Q: The target is the cell division protein ZapE from Thiotrichales.

Target sequence: MKEGNVMPLLKHYHDAIKEGAIQHDPAQLEGIKVLQDVWNGLLKPRETARVARSRGLLAVFSKRHNAVIEPVRGAYLWGGVGRGKTWLMDMFYSRLPLTEKRRMHYHHFMFFIHEELKRLAHHRSPLEALAAQLAQEVRLLCIDEFHVMDIVDAMLLHGLLDAMCKHGITLVTTSNRPPDNLYLNGLQRERFLPAIALLKKHTHVVELDNQIDYRMLKHVSQDSFLEDDDAVLVEHELEKCFAELATGAIEVGQDIDVQGRCLPTHRLSENIVWFDFKTLCETARSTRDYIELAERFDYIVLSGLHVLTEEHESAARRFLNLIDELYDRQVQFIFSTTIALDNLYQGEKLRFEFQRALSRLNEMQGDDYQSVRFA

Starting minibinder: MSPKDRFIYVGLPLKVRDQKDGKWKDALVTAVIFRIAPEDGKVRLYPLFFVVVFADGDEQLHPSPSRRKL

Computed backbone of the complex, before any changes:
């Protein structure tokens, strides 16, 4: 077995970054590492604790039904709305090669629990019976939007969590709140504190505190988003714009020669060319390349613009150069973004240059646009 | 107030007419298509189209009110 097969979730995350589906985020990377540990634990053979206090035949008969299963420690991913919690959990859930898994929203899960407890009302220990039955089919339970609002649920959760863990069920969950803020200001909250302690004991708590609104970057649940994704809508509209402006035959994926070197295009016509940002600004290009493009084409279309961090300083510099040359030659430039222009550059070395460029874009819009003014 | 005084940008909360049912709804701008083009000896930046998300997660592409004809 190669070492890469031990870390498949990390590989999927890095591949998604490489393909431009998501951006590198240290908080998400920490969440991925925790989820990878859960993944590795779940794929190992289950461990059962044996009852070691009794020996002999009578001990066998009296203890054989009391086996304790040690669960794999789960994950509690929390953060504000749009911080990527759900997509991390769903990437983990969908890709895990385990059939004994179940995913549901918190309130649906609690409704299921309440209905099962009615059915088990005659049992001596209904929560234990429920957990035992669930554990026959489920090793991993993924709960989205863990949110305790109801005193009945709050009083139930300690026993439920305890019973599930004793039967070897691993919990992975998302929440808008850290465990210590669950059921805050709730009636009889002190009785809920043991449930909080169990959550902390049986999960690795990870905060997804990042500055990017992940609703704009919805790429991890890619299989479910393809028809309604922002990127699909933008690409279709750029295709319409391109076709409307093109004066000749439209070539898809045709390379062109610029300064003696091949430059891949997404689409090409006599008067208009469409590039991906990676091709135009994240490869070795100079000002002479951009001058030639500006002299050859009336329109340049650019897609795939993303946040430019310290890891993208060369690309950021090339983008500034491109803007300068297109501006100087009054070439029409059509580009898409999922990032507010003020937040596009997040590095240090080009801070002044980017603020100056943003100020020029403000002048292009008029004097009253304050969110991009250079002070 | 003229349309020039409003600028469509990623992160802008606004009301738009839902294309599916014609009703005005709260939405959040998640993507913009911009054009930089010459106009009367100057270079200007225009939002052409923008994508919004509604509270139910539905996404729609809308033309900018200040969109100039291509």
């Amino acid at each position: 077995m190669k070492e890469g097969n031990v870390m498949p979730l990390l590989k999927h995350y890095h591949d998604a970054i490489k393909e431009g589906a998501i951006q590198h985020d240290p908080a998400q990377l920490e969440g991925i590492k925790v989820l990878q540990d859960v993944w590795n634990g779940l794929l190992k053979p289950r461990e059962t604790a044996r009852v070691a206090r009794s020996r002999g035949l009578l001990a066998v008969f009296s203890k054989r039904h009391n086996a304790v299963i040690e669960p794999v420690r789960g994950a509690y991913l929390w953060g504000g709305v749009g911080r990527g919690k759900t997509w991390l959990m769903d990437m983990f859930y969908s890709r895990l090669p385990l059939t004994e898994k179940r995913r549901m929203h918190y309130h649906h899960f609690m409704f299921f629990i309440h209905e099962e407890l009615k059915r088990l009302a005659h049992h001596r220990s209904p929560l234990e019976a429920l957990a035992a039955q669930l554990a026959q089919e489920v090793r991993l339970l993924c709960i989205d939007e863990f949110h305790v609002m109801d005193i009945v649920d709050a009083m139930l959760l300690h026993g439920l969590l305890d019973a599930m863990c004793k039967h070897g069920i691993t919990l992975v969950t998302t929440s808008n709140r850290p465990p210590d803020n669950l059921y805050l200001n709730g009636l009889q909250r002190e009785r809920f504190l043991p449930a909080i302690a169990l959550l902390k004991k049986h999960t690795h708590v990870v905060e997804l505190d990042n500055q990017i609104d992940y609703r704009m970057l919805k790429h991890v649940s890619q299989d479910s988003f393809l028809e309604d994704d922002d990127a699909v809508l933008v690409e279709h509209e750029l295709e319409k714009c391109f076709a409307e402006l093109a004066t000749g035959a439209i070539e898809v994926g045709q390379d062109i020669d610029v300064q003696g070197r091949c430059l891949p295009t997404h689409r090409l016509s006599e008067n208009i060319v469409w590039f991906d940002f990676k091709t135009l600004c994240e490869t070795a290009r100079s000002t002479r390349d951009y001058i030639e493009l500006a002299e050859r084409f009336d329109y340049i279309v650019l897609s795939g613009l993303h946040v430019l961090t310290e890891e993208h300083e060369s690309a950021a510099r090339r983008f500034l150069n491109l803007i300068d040359e297109l501006y100087d030659r009054q070439v029409q430039f059509i580009f898409s973004t999922t990032i507010a222009l003020d937040n596009l550059y997040q590095g240090e070395k080009l801070r002044f240059e980017f603020q100056r460029a943003l100020s020029r874009l403000n002048e292009m819009q008029g004097d009253d646009y304050q969110s991009v003014r250079f002070a | 107030m003229s349309p020039k005084d409003r600028f469509i940008y990623v992160g802008l909360p606004l009301k738009v007419r839902d294309q599916k049912d014609g009703k005005w709804k709260d939405a959040l701008v998640t993507a913009v298509i911009f054009r930089i083009a010459p106009e009367d000896g100057k270079v200007r930046l225009y939002p052409l189209f923008f994508v919004v998300v509604f509270a139910d997660g539905d996404e729609q592409l809308h033309p900018s009110p200040s969109r100039r004809k291509l």

All structures and effects here are computed rather than measured, with each outcome resting on how a predicted interface scores.

What does L to R at position 45 of the binder do?

A: Predicted affinity is far lower. L45 lies against the target's F335 and Q365. Arginine leaves both and forms a salt bridge with target E363 as the binder shifts. The new polar contacts apparently cannot replace the hydrophobic one with F335.

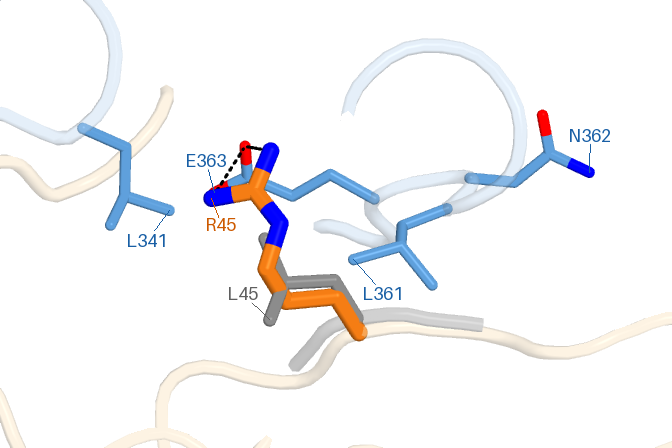
L to R at position 45, with the old side chain gray, the new one orange, and target L341, L361, N362 and E363 blue. Here and below, any dashes link polar atoms that lie close in one sampled model; the text goes by what most predictions agree on, which may be fewer bonds.

Q: What about D to S at position 5?

A: The score is essentially unchanged. D5 only grazes target D368, and serine finds no lasting partner, so there seems little to lose.

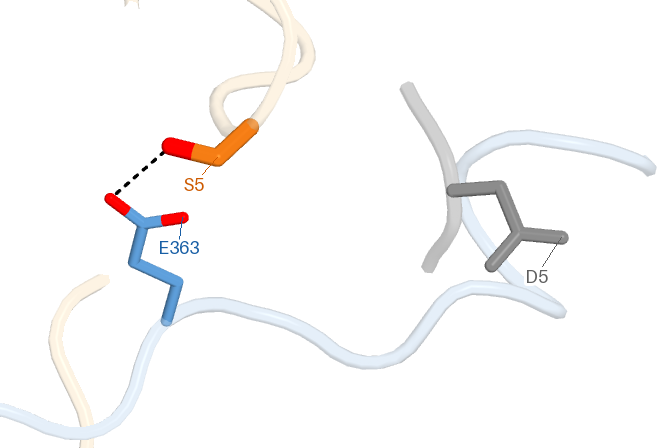
D to S at position 5, with target E363.

Q: And V to D at position 10 with F to L at position 34?

A: This mutant is far inferior by the score. In the parent sequence, V10 rests on target residues T337 to A340, and F34 on target F335, T337 and L341. The mutant cannot be placed reliably. Lost hydrophobic packing is a plausible cause, but the edits cannot be judged separately.

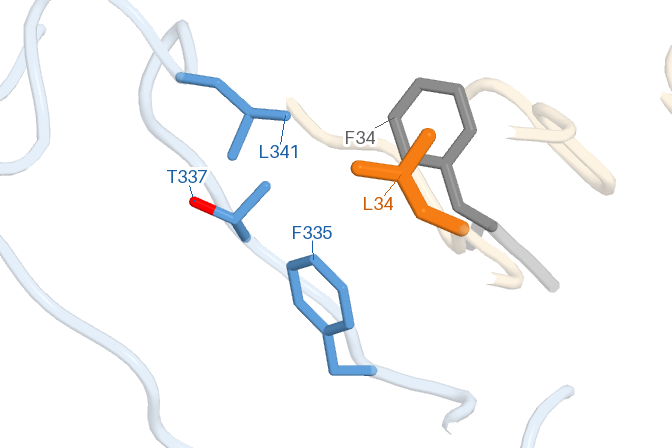
F to L at position 34, with target F335, T337 and L341.

Q: How does L to R at position 61 fare?

A: The modelled interaction gets weaker. Arginine keeps leucine's contacts with target L233 and E237 and adds a salt bridge to the latter. However, the binder moves and its E59 loses a hydrogen bond to the backbone of target D230, which may offset the gain.

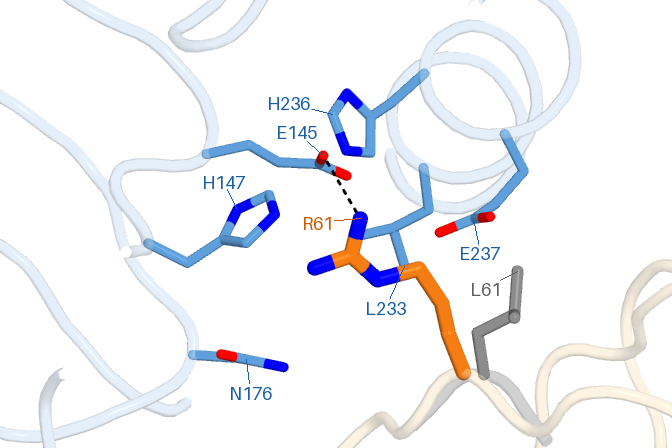
L to R at position 61, with target residues including L233, H236 and E237.

Q: What happens with K to R at position 4?

A: Predicted affinity stays about level. This loop lysine has no stable target contact, and arginine, with the same charge, only brushes target M364.

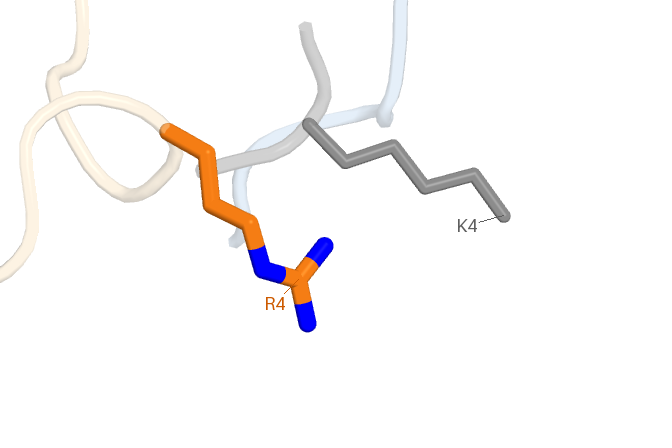
K to R at position 4, with no target residue near enough to show.

Q: What about V to Q at position 10 with V to Y at position 32?

A: Predicted affinity is lower. Q10 gives up valine's contacts with target T337 to A340. Y32 now covers that patch and keeps its backbone hydrogen bond to target T337. Tyrosine may be a poor stand-in for V10, though either edit could be responsible.

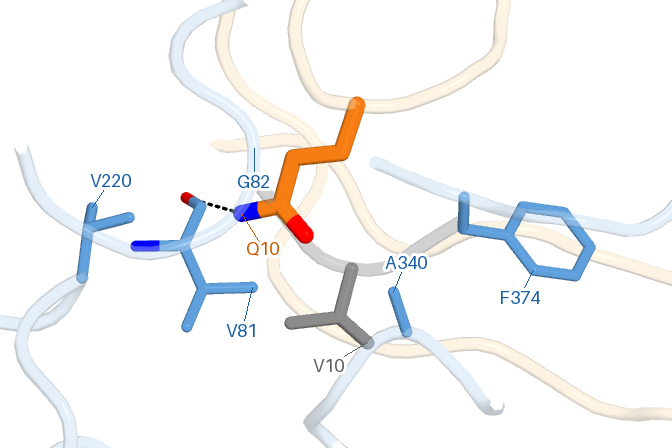
V to Q at position 10, with target residues including V220, A340 and F374.

Q: And L to V at position 45?

A: The modelled interaction gets much weaker. Valine touches target L361 but, like arginine, loses target F335. Together the two mutants suggest that this position needs leucine's reach as well as its hydrophobicity.

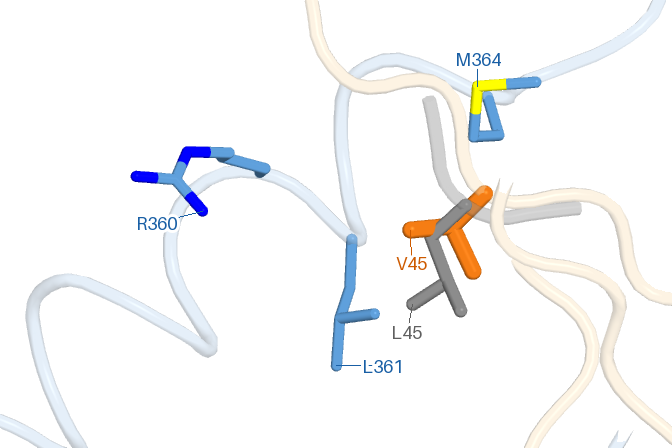
L to V at position 45, with target R360, L361 and M364.

Q: What does V to Q at position 43 do?

A: Predicted affinity is higher, and this mutant replaces the starting design as the parent sequence. Glutamine keeps valine's contacts with target Y327 and M364, adds Q330, and hydrogen-bonds to the target backbone at L326 and V331. Its longer, amide-tipped side chain probably helps by reaching polar groups that valine cannot use.

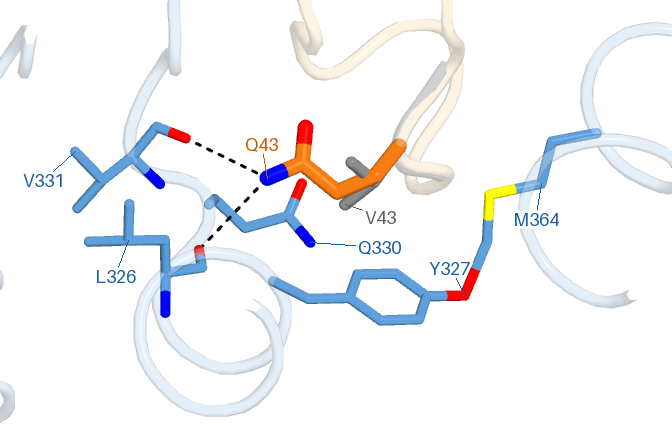
V to Q at position 43, with target L326, Y327, Q330, V331 and M364.

Q: How about I to S at position 36 with Q to I at position 43?

A: By the score, the pair is far inferior to the new parent sequence. S36 keeps the backbone pairing with target F333 but loses isoleucine's packing against target F333, F335 and L361. I43 touches target Y327 and L361 but cannot make glutamine's hydrogen bonds. Both losses may contribute.

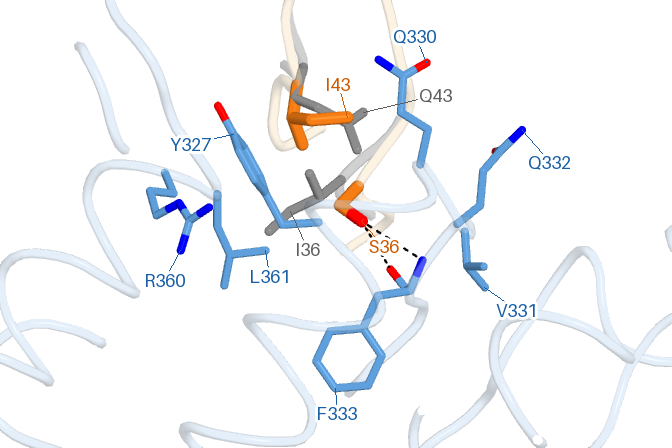
I to S at position 36 and Q to I at position 43, with target residues including Y327, F333 and L361.

Q: And E to R at position 59?

A: The modelled interaction gets stronger, so R59 joins Q43 in the parent sequence. E59 only skims target L233, whereas arginine lies against target D230 and forms a salt bridge with it. A positive charge likely suits this acidic helix better.

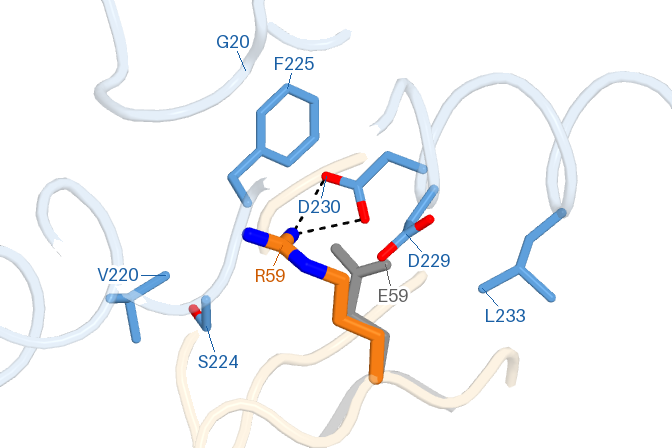
E to R at position 59, with target residues including D229, D230 and L233.

Q: What comes of I to Y at position 33 with F to H at position 49?

A: Predicted affinity is much lower, and no dependable binding arrangement emerges. In the parent sequence, I33 meets target V234, E237 and L238, while F49 meets E237 and C241 on the same helix. Tyrosine may be too bulky or histidine too polar, but neither edit appears alone.

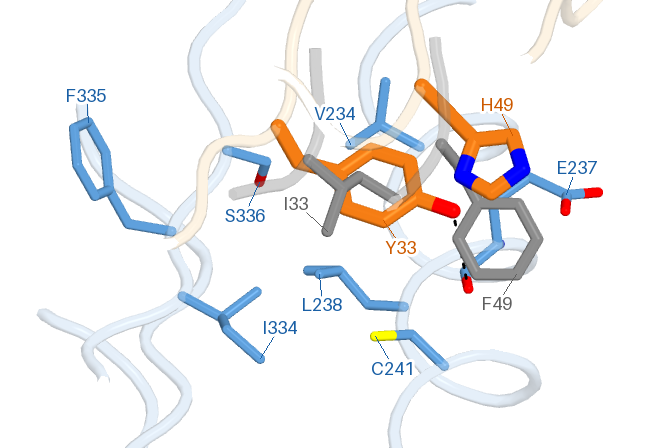
I to Y at position 33 and F to H at position 49, with target residues including V234, E237, L238 and C241.

Q: What about R to A at position 68?

A: The score hardly moves. Neither residue holds a contact with the target, and binder L70 slips off target E244 and L245 at no evident cost.

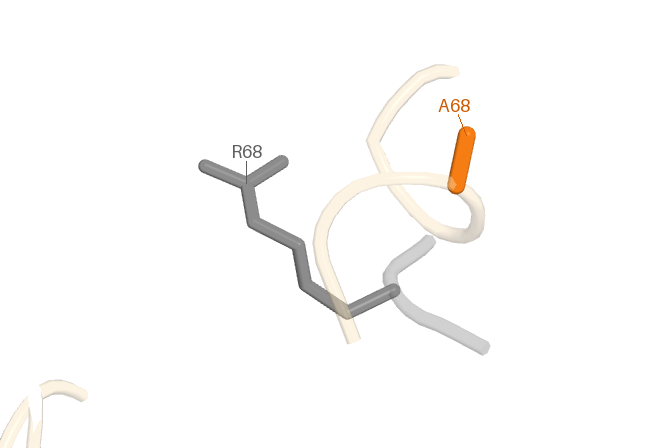
R to A at position 68, with no target residue near enough to show.

Q: And L to R at position 12?

A: The modelled interaction is about as strong as before. Leucine has no regular partner, while arginine reaches target F374. Binder Q43 meanwhile loses its hydrogen bond to target V331, so the changes may cancel or simply matter little.

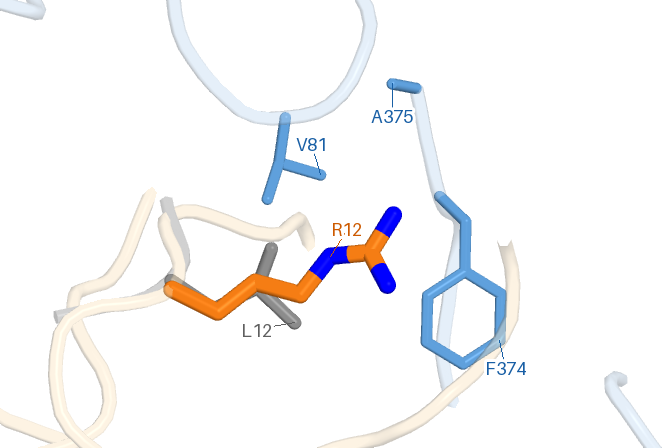
L to R at position 12, with target V81, F374 and A375.

Q: How does A to M at position 55 fare?

A: It roughly ties with the parent sequence by the score. Alanine's backbone hydrogen bond to target H219 gives way to methionine's contacts with target M216 and L217, apparently an even trade.

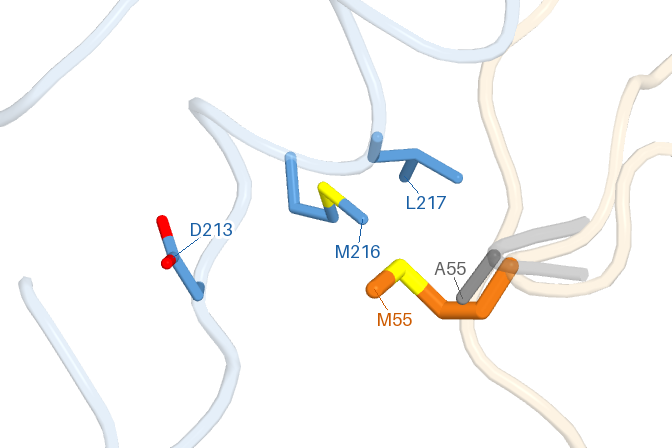
A to M at position 55, with target D213, M216 and L217.

Q: What about D to R at position 26 with R to E at position 44?

A: Predicted affinity is lower. D26 lightly touches target M216, as R44 does target E363 to Q365, and neither replacement keeps a stable contact. Target E363 might repel E44, but such faint contacts do not really explain the result.

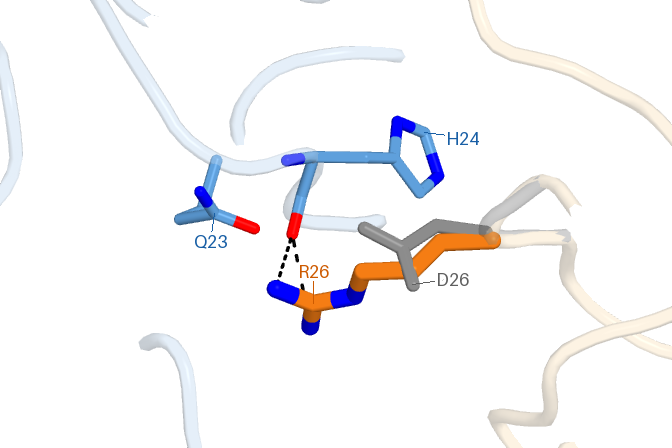
D to R at position 26, with target Q23 and H24.

Q: And Y to D at position 9 with R to N at position 35?

A: This mutant is superior by the score, and both edits are kept. Y9 has no lasting contact, whereas D9 sits against target A340 and hydrogen-bonds to the backbone of target L341. N35 preserves arginine's hydrogen bond to target Q332 and contact with I334. Binder V10 also regains target A340, and binder L28 meets target K218. A better-seated loop could explain the gain, but neither edit can be credited alone.

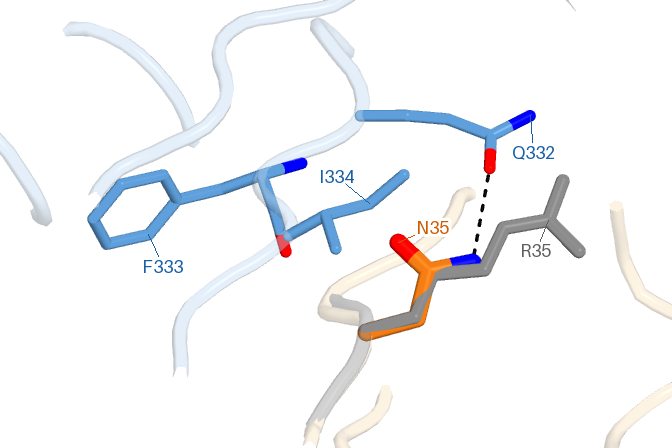
R to N at position 35, with target Q332, F333 and I334.

Q: Which design is best overall?

A: That last mutant, whose predicted affinity is far higher than the starting design's. It carries Y to D at position 9, R to N at position 35, V to Q at position 43 and E to R at position 59.

Final sequence: MSPKDRFIDVGLPLKVRDQKDGKWKDALVTAVIFNIAPEDGKQRLYPLFFVVVFADGDRQLHPSPSRRKL

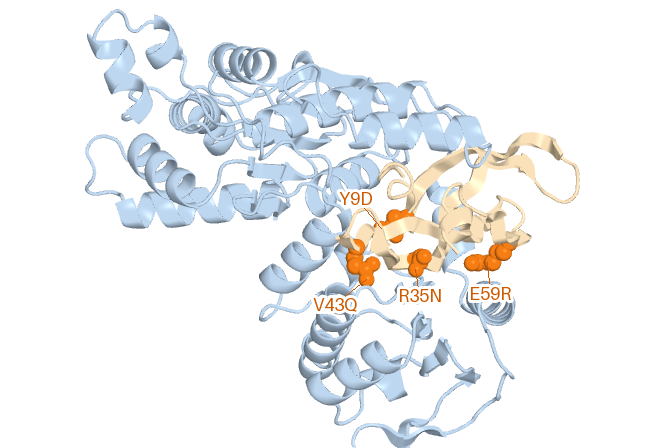
The final complex, with the target pale blue, the binder pale orange, and side chains that differ from the start as orange spheres.

Q: What does this target want from a binder?

A: The predictions favor a binder strand whose backbone at positions 32, 34 and 36 pairs with target T337, F335 and F333. Around it they favor hydrophobic side chains: F34, I36 and L45 against target F335, V10 on the target's T338 to A340 loop, and I33, F49 and L61 along the helix bearing target E237. Of these, only positions 45 and 61 are edited singly.

At the edges, they favor glutamine at 43 near target Y327 and Q330, arginine at 59 facing target D230, and the combination of D9 and N35. The edits at binder positions 4, 5, 12, 55 and 68 make little difference. The predictions disfavor shortening L45 or swapping the hydrophobic anchors for polar or charged residues, even when a new salt bridge forms.